# Designing a minibinder for a Parcubacteria methyltransferase domain-containing protein

Our target is a methyltransferase domain-containing protein from the Parcubacteria group.

Target sequence: MPFLHPSIVTQYLEILPGMRIADFGCGSGHWAIILARAVGSSGTVFAIDVQESALEATRAQARLAHITNVETIRGNVEVPGATMLKDRTVDAVMISNMLFQADEKEKVAGEAARIIKPGGRLFLIDWDPATEQTTPSLGPPLAQRMTRQDAEQLFTSKGFHFEKEFNAGSHHYGLIFRI

Starting binder: MTREEKNKAYIEELVRKAQKLVEKYIKEDPDFGEMLSDGRIQVSIKDLDGKRYKLKYKDGKLIIEQ

This is the structural model for those sequences.
């Protein structure tokens, strides 16, 4: 399996046209663009990052892809309310390749829990500590990676329940939670 | 080939494989390249004897860190 293949992953996520999705720690917009295409012009992706340079890159990628339904928000998802999104306003939150480096993981999970509509979903993609056995091995330091069990405990502590696991590539796990 | 020569060839193969993987992922995701450059993402290989080598990304190339 390649690293992350968005077209394979999006099949597992069952993204529907018209959905409103927040992308926590959007970076240069990799997931924001994929999700924006999947939800279509009737939906919206909120691309959230602390770094203005990341948001500039996201907007540039959206322009190159002819995508108009990405809204950038400068905010720290580790601070309650800093997304500037209202309670229960999105259908889903995507957290990809960011949670492992967050200091306030419980506050990230809390912000996701706050903004997701009842019955909405959380998509988590992060580095799998089990892939340390492979060669070549790629990823953050082993001690920084979250196990699936730690991730499940984190999100269940915020009112999510585990729905399923999906294949997110050879160095990652993918988890879907519902609230 | 001696065991030492076989292991050296194997290490060289793993470095080449790692280089191709890194080049592919940098091309697909600019954020991966940034994380690799600032150390948030690490690359390592394991030789035939189980010894680990950390690879450093410098000037577009993976090299074994001493």
């Amino acid at each position: 399996m390649p690293f992350l293949h968005p077209s394979i992953v999006t099949q597992y996520l069952e993204i529907l046209p018209g959905m409103r999705i927040a992308d926590f720690g959007c970076g240069s917009g990799h997931w924001a663009i994929i999700l924006a295409r999947a939800v279509g012009s009737s939906g919206t992706v909120f691309a959230i990052d602390v770094q203005e340079s990341a948001l500039e890159a996201t907007r540039a990628q959206a322009r190159l892809a002819h995508i108009t339904n990405v809204e950038t928000i400068r905010g720290n998802v580790e601070v309650p309310g800093a997304t500037m999104l209202k309670d229960r306003t999105v259908d889903a939150v995507m957290i990809s390749n960011m949670l492992f480096q967050a200091d306030e993981k419980e506050k990230v999970a809390g912000e996701a829990a706050r903004i997701i509509k009842p019955g909405g979903r959380l998509f988590l993609i992060d580095w799998d500590p089990a892939t340390e056995q492979t060669t070549p091995s790629l990823g953050p330091p082993l001690a920084q990676r979250m196990t699936r069990q730690d991730a499940e405990q984190l999100f269940t502590s915020k009112g999510f329940h585990f729905e399923k696991e999906f294949n997110a590539g050879s160095h990652h796990y993918g988890l879907i939670f519902r609230i | 080939m001696t065991r030492e020569e076989k292991n050296k060839a194997y290490i060289e193969e793993l470095v080449r494989k790692a280089q191709k993987l890194v080049e592919k992922y940098i091309k697909e995701d600019p954020d991966f390249g940034e994380m690799l450059s600032d150390g948030r993402i690490q690359v390592s290989i394991k030789d035939l004897d189980g010894k680990r080598y950390k690879l450093k990304y410098k000037d577009g190339k993976l090299i074994i860190e001493q």

Every structure and binding effect we discuss is a computed prediction, not a measurement.

## Arg40→Leu and Gln42→Asn

This mutant scores about level with the parent sequence, our starting binder, which we keep. In a binder loop, Leu40 finds target Phe100. On the first strand, Asn42 loses target Pro141 but keeps the backbone hydrogen bond to target Gly139. The binder's Arg52 also loses its salt bridge to target Glu132, at no evident net cost.

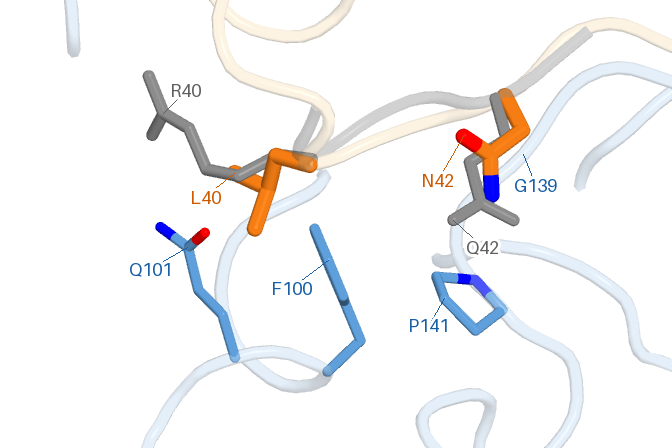
Arg40→Leu and Gln42→Asn near target Phe100, Gly139 and Pro141, with old side chains gray, new ones orange and target residues blue. In every panel, a dashed line is a polar contact in that particular model; the text follows the consensus of the predictions, so the two can differ.

## Ala18→Asn and Tyr25→His

Together, these first-helix substitutions score far below the parent sequence and are dropped. Asn18 still meets target Pro136, though the binder's Lys17 and Ile45 no longer do. His25 keeps target Pro2 and Phe3 but loses Leu138, and the salt bridge disappears. Weaker packing around Pro136 may contribute.

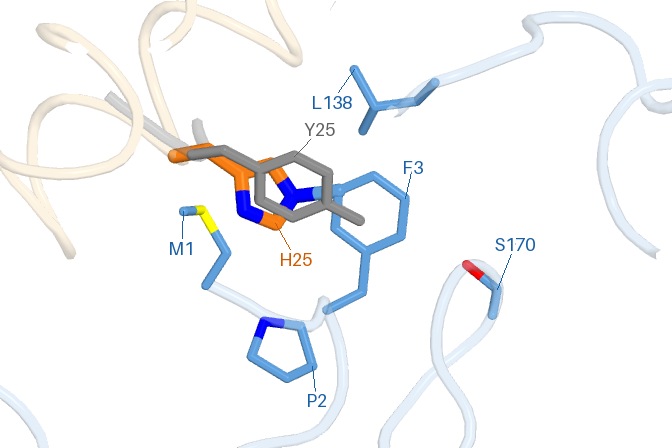
Tyr25→His beside target Pro2, Phe3 and Leu138.

## Lys17→Phe, Asp31→Asn and Ile41→Phe

The mutant scores below the parent sequence, so we discard it. Phe17 still touches target Pro136, and Phe41, in a loop, adds target Leu138. On the second helix, however, Asn31 gives up the aspartate's hydrogen bonds to target Ser28, which may outweigh the extra packing.

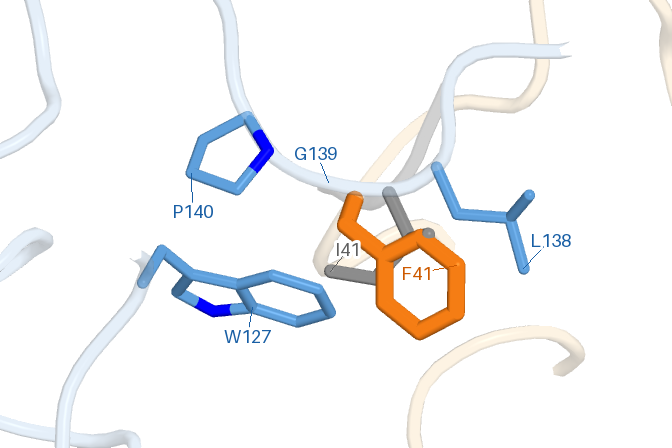
Ile41→Phe among target Trp127, Leu138, Gly139 and Pro140.

## Ala18→Ile, Leu21→Met and Arg52→Tyr

This trio scores below the parent sequence and is set aside. Ile18 stays on target Pro136, and Met21 moves there from target Leu138. On the second strand, Tyr52 trades the salt bridge for a hydrogen bond to target Gln133. We cannot separate these effects.

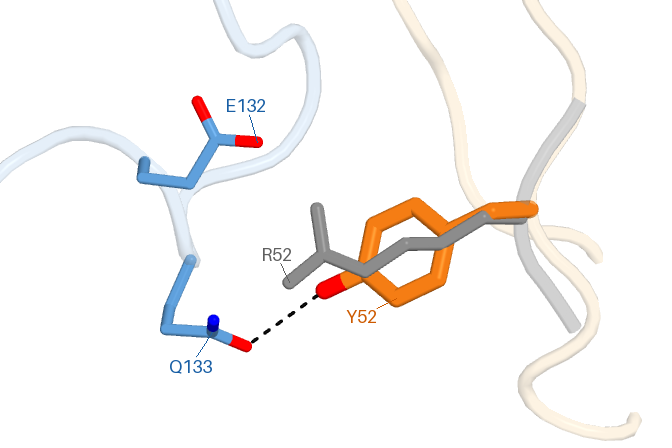
Arg52→Tyr near target Glu132 and Gln133.

## Lys17→Leu, Tyr25→Trp and Ser44→Thr

Here the mutant scores above the parent sequence and replaces it. The larger Trp25 leaves target Pro2 but spans Phe3, Trp127, Leu138 and His171. Leu17 only grazes target Pro136, while Thr44, a good strand former, preserves the backbone bond to target Ser137. Any of these could help.

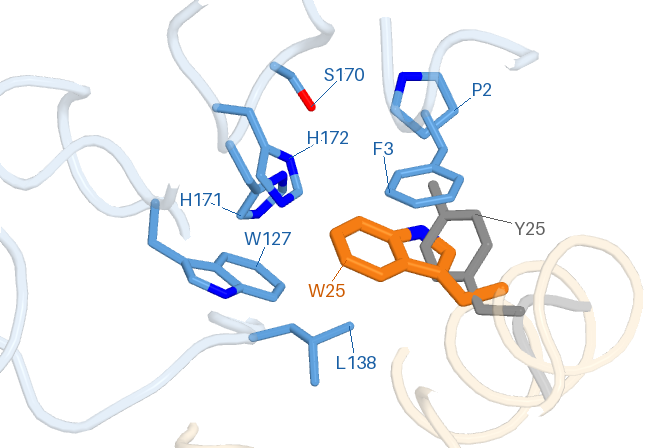
Tyr25→Trp amid target Phe3, Trp127, Leu138 and His171.

## Asp29→Asn and Asp31→Tyr

The pair scores far below the new parent sequence, which stands. In the loop between the binder's helices, Asn29 shifts from target His30 to Phe3. Tyr31 rests on target His30, abandoning Gly27 and Ser28. A bulky ring probably cannot reproduce the short carboxylate's hydrogen bonds.

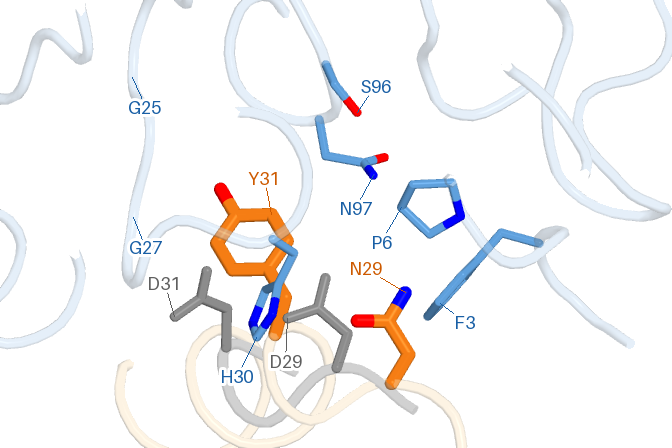
Asp29→Asn and Asp31→Tyr near target Phe3, Gly27 and His30.

## Leu36→Met and Val43→Leu

These conservative substitutions score far below the parent sequence and are rejected. Leu36, on the second helix, and Val43, on the first strand, lie only lightly against target Leu138 in the parent. The mutant cannot be placed reliably, so contacts offer no explanation.

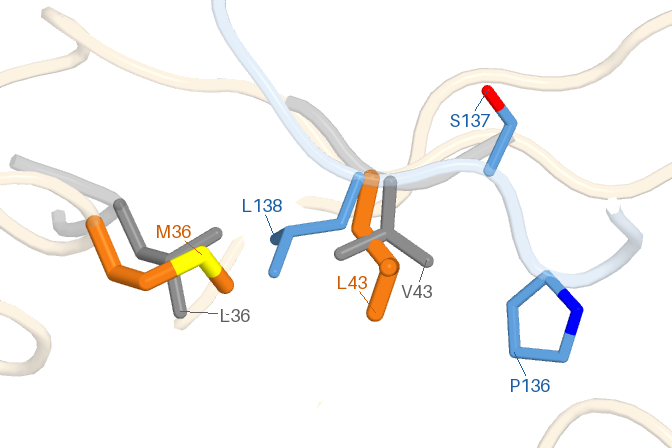
Leu36→Met and Val43→Leu near target Ser137 and Leu138.

## Glu28→Asn, Asp31→Lys and Ile41→Thr

We discard this mutant, which scores far below the parent sequence. Asn28, ending the first helix, keeps target Phe3. Lys31 reverses the charge and bonds to the backbone of target Gly25 instead of Ser28. Polar Thr41 hydrogen-bonds to target Gly139 but releases Trp127 and Pro140. Both the lost bonds and the lost packing plausibly hurt.

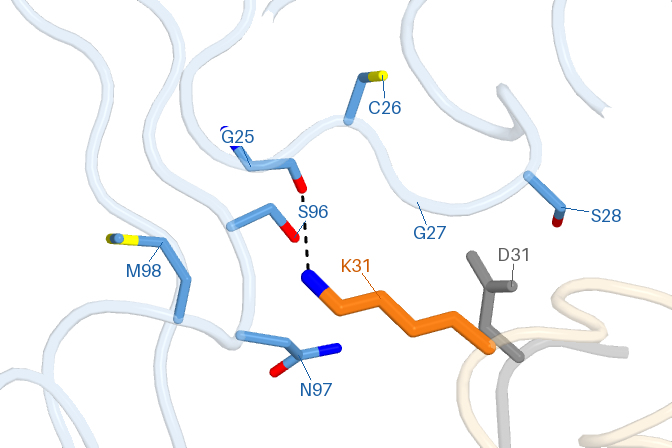
Asp31→Lys beside target Gly25, Gly27 and Ser28.

## Leu17→Ala, Trp25→His and Gln42→Glu

This combination scores roughly even with the parent sequence, and we leave it behind. Ala17 and Glu42 behave like their predecessors. His25 keeps target Phe3 and Leu138 but loses Trp127 and His171. The binder's Leu21 now reaches target Leu138 and its Arg40 bonds to target Gln101, perhaps compensating.

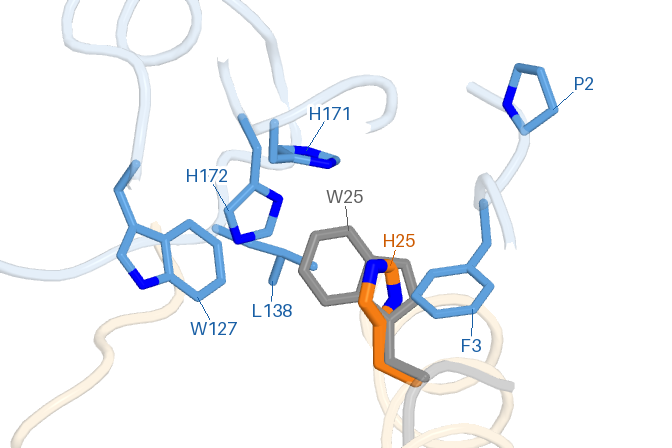
Trp25→His near target Phe3, Trp127, Leu138 and His171.

## Trp25→His and Phe32→Ile

Scoring above the parent sequence, this mutant takes its place. His25 retains only target Leu138, and Ile32, on the second helix, keeps target Trp127 but leaves Phe3. Meanwhile, the binder's Leu21 gains target His171 and its Leu36 settles on target Leu138. Smaller side chains may let these neighbors fit more closely.

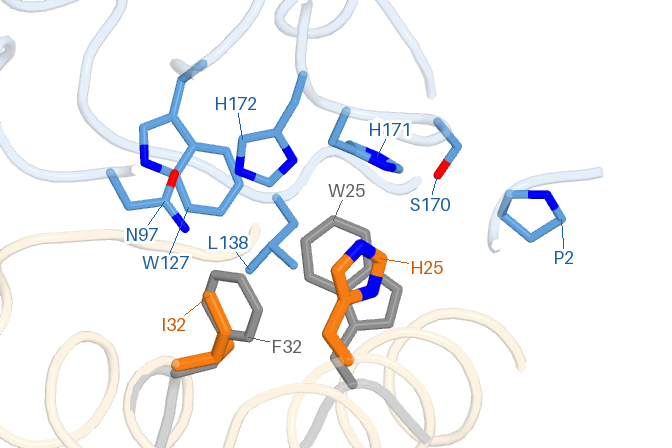
Trp25→His and Phe32→Ile near target Trp127, Leu138 and His171.

## Ile32→Gln and Arg40→Ala

The result scores far below the parent sequence, which we retain. No trustworthy binding position emerges. Arg40 only brushes the target in the parent, whereas Ile32 packs against target Trp127, so a polar amide replacing that hydrocarbon is our likelier suspect.

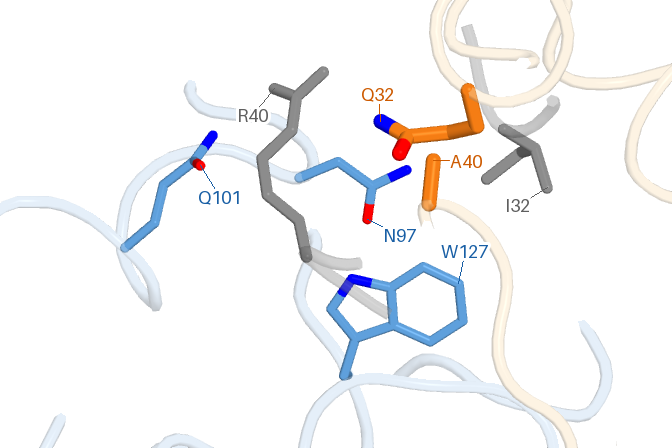
Ile32→Gln and Arg40→Ala, overlaid on the parent's pose, near target Asn97, Gln101 and Trp127.

## Leu36→Asp and Arg40→Met

This mutant scores far below the parent sequence and goes no further. Its placement is also uncertain. Asp36 would put a charge where leucine covers the nonpolar target Leu138, which is probably costly, though Met40 may share the blame.

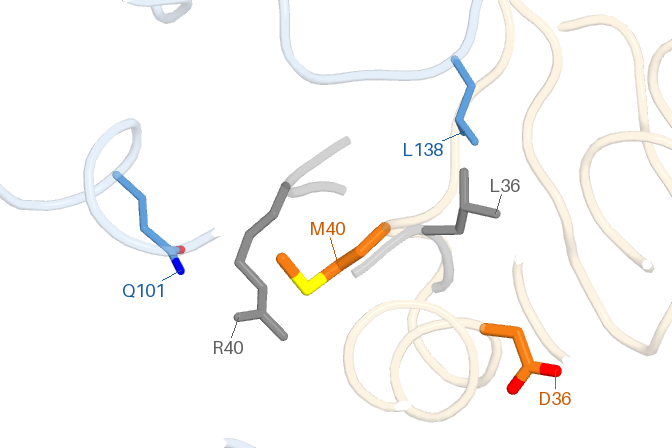
Leu36→Asp and Arg40→Met, overlaid on the parent's pose, near target Gln101 and Leu138.

## Ala18→Gly, His25→Phe and Glu28→Ala

These substitutions score above the parent sequence, and all carry forward. Where histidine reached only target Leu138, Phe25 also covers Pro2, Phe3 and His171. Gly18 eases away from target Pro136, and Ala28 keeps target Phe3. A nonpolar ring seems well matched to this patch, although its contribution is not isolated.

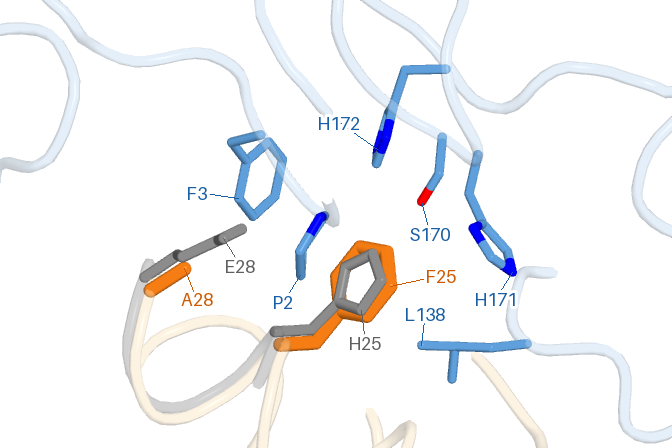
His25→Phe and Glu28→Ala near target Pro2, Phe3, Leu138 and His171.

## Leu17→Ile, Phe25→Leu and Ile41→Val

Although every position stays hydrophobic, the mutant scores far below the parent sequence and is dropped. Ile17 keeps target Pro136, but Leu25 loses target Pro2 and His171, and Val41 loses target Pro140. The binder's Leu36 also leaves target Leu138. Shape and reach appear to matter.

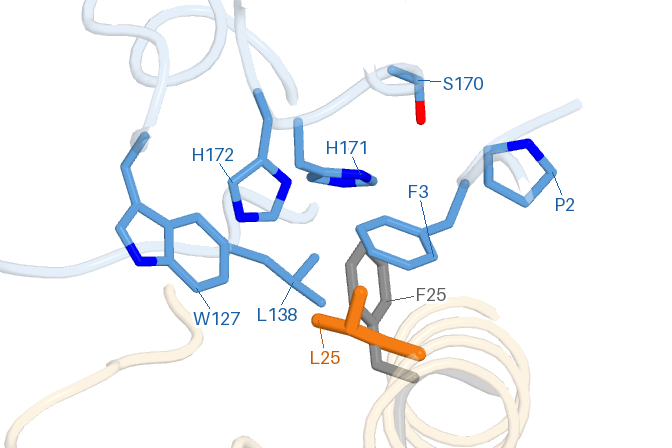
Phe25→Leu near target Pro2, Phe3, Leu138 and His171.

## Lys24→Ala, Asp31→Asn and Arg52→Glu

The parent sequence stays, since this mutant scores below it. Ala24, on the first helix, skims target Pro2 as lysine did. Asn31 forfeits the hydrogen bonds to target Ser28, and Glu52 has no stable partner, probably because target Glu132 carries the same charge.

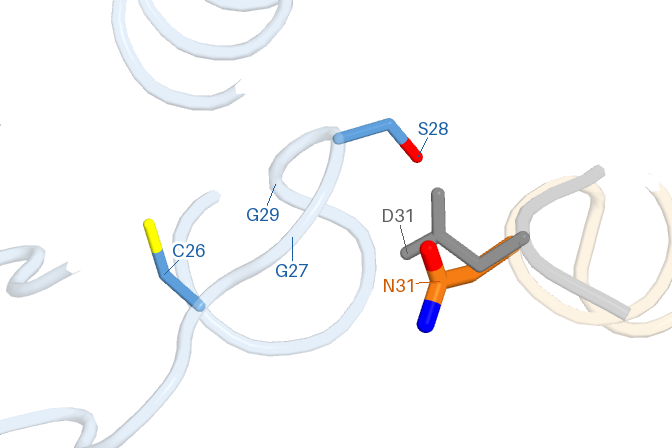
Asp31→Asn beside target Gly27 and Ser28.

## Phe25→Ile, Asp31→His and Gln42→Ser

This mutant scores far below the parent sequence and is not kept. Ile25 holds only target Leu138, His31 loses target Ser28, and Ser42 keeps its backbone bond but misses target Pro141. New packing from the binder's Met35 onto target Asn97 and Phe100 apparently cannot compensate.

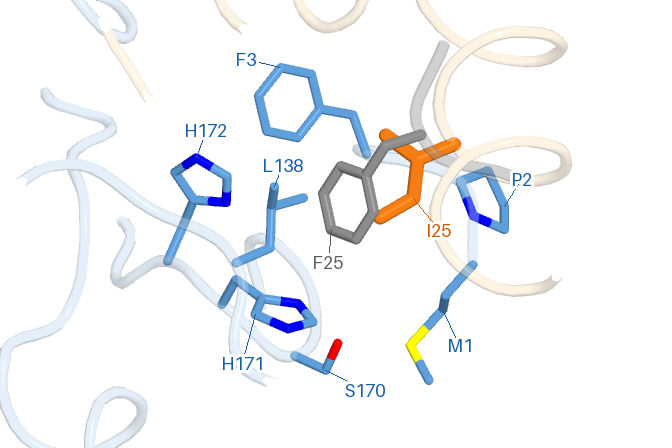
Phe25→Ile near target Pro2, Phe3, Leu138 and His171.

## What this target wants from a binder

The best design carries Lys17→Leu, Ala18→Gly, Tyr25→Phe, Glu28→Ala, Phe32→Ile and Ser44→Thr. It scores far above the start, with a confidently predicted interface.

Final binder: MTREEKNKAYIEELVRLGQKLVEKFIKADPDIGEMLSDGRIQVTIKDLDGKRYKLKYKDGKLIIEQ

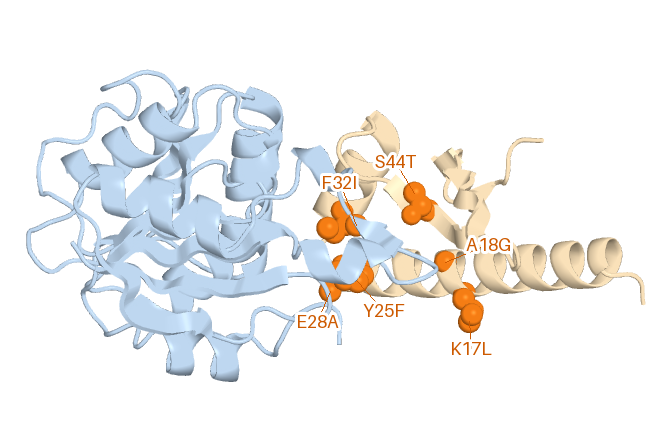
The final complex, with the target pale blue, the binder pale orange and substituted side chains as orange spheres.

The predictions favor a binder strand whose positions 42, 44 and 46 hydrogen-bond through the backbone to target Gly139, Ser137 and Thr135, with some side-chain freedom at 42 and 44. Around it they favor hydrophobic packing: binder Leu17 and Ile45 on target Pro136, Leu21 and Leu36 on target Leu138, and Ile32 and Ile41 on target Trp127. Binder position 25 suits an aromatic ring, with phenylalanine spanning target Pro2, Phe3, Leu138 and His171.

They also favor binder Asp31 against target Ser28, since every mutant replacing it scores below its parent. Binder Arg52 complements target Glu132, though that salt bridge seems less essential.

The predictions discourage polar or charged residues at binder positions 32, 36 and 41, aliphatic ones at 25, and even the conservative pairing of Met36 with Leu43. Because substitutions always come in groups, each of these preferences remains an inference.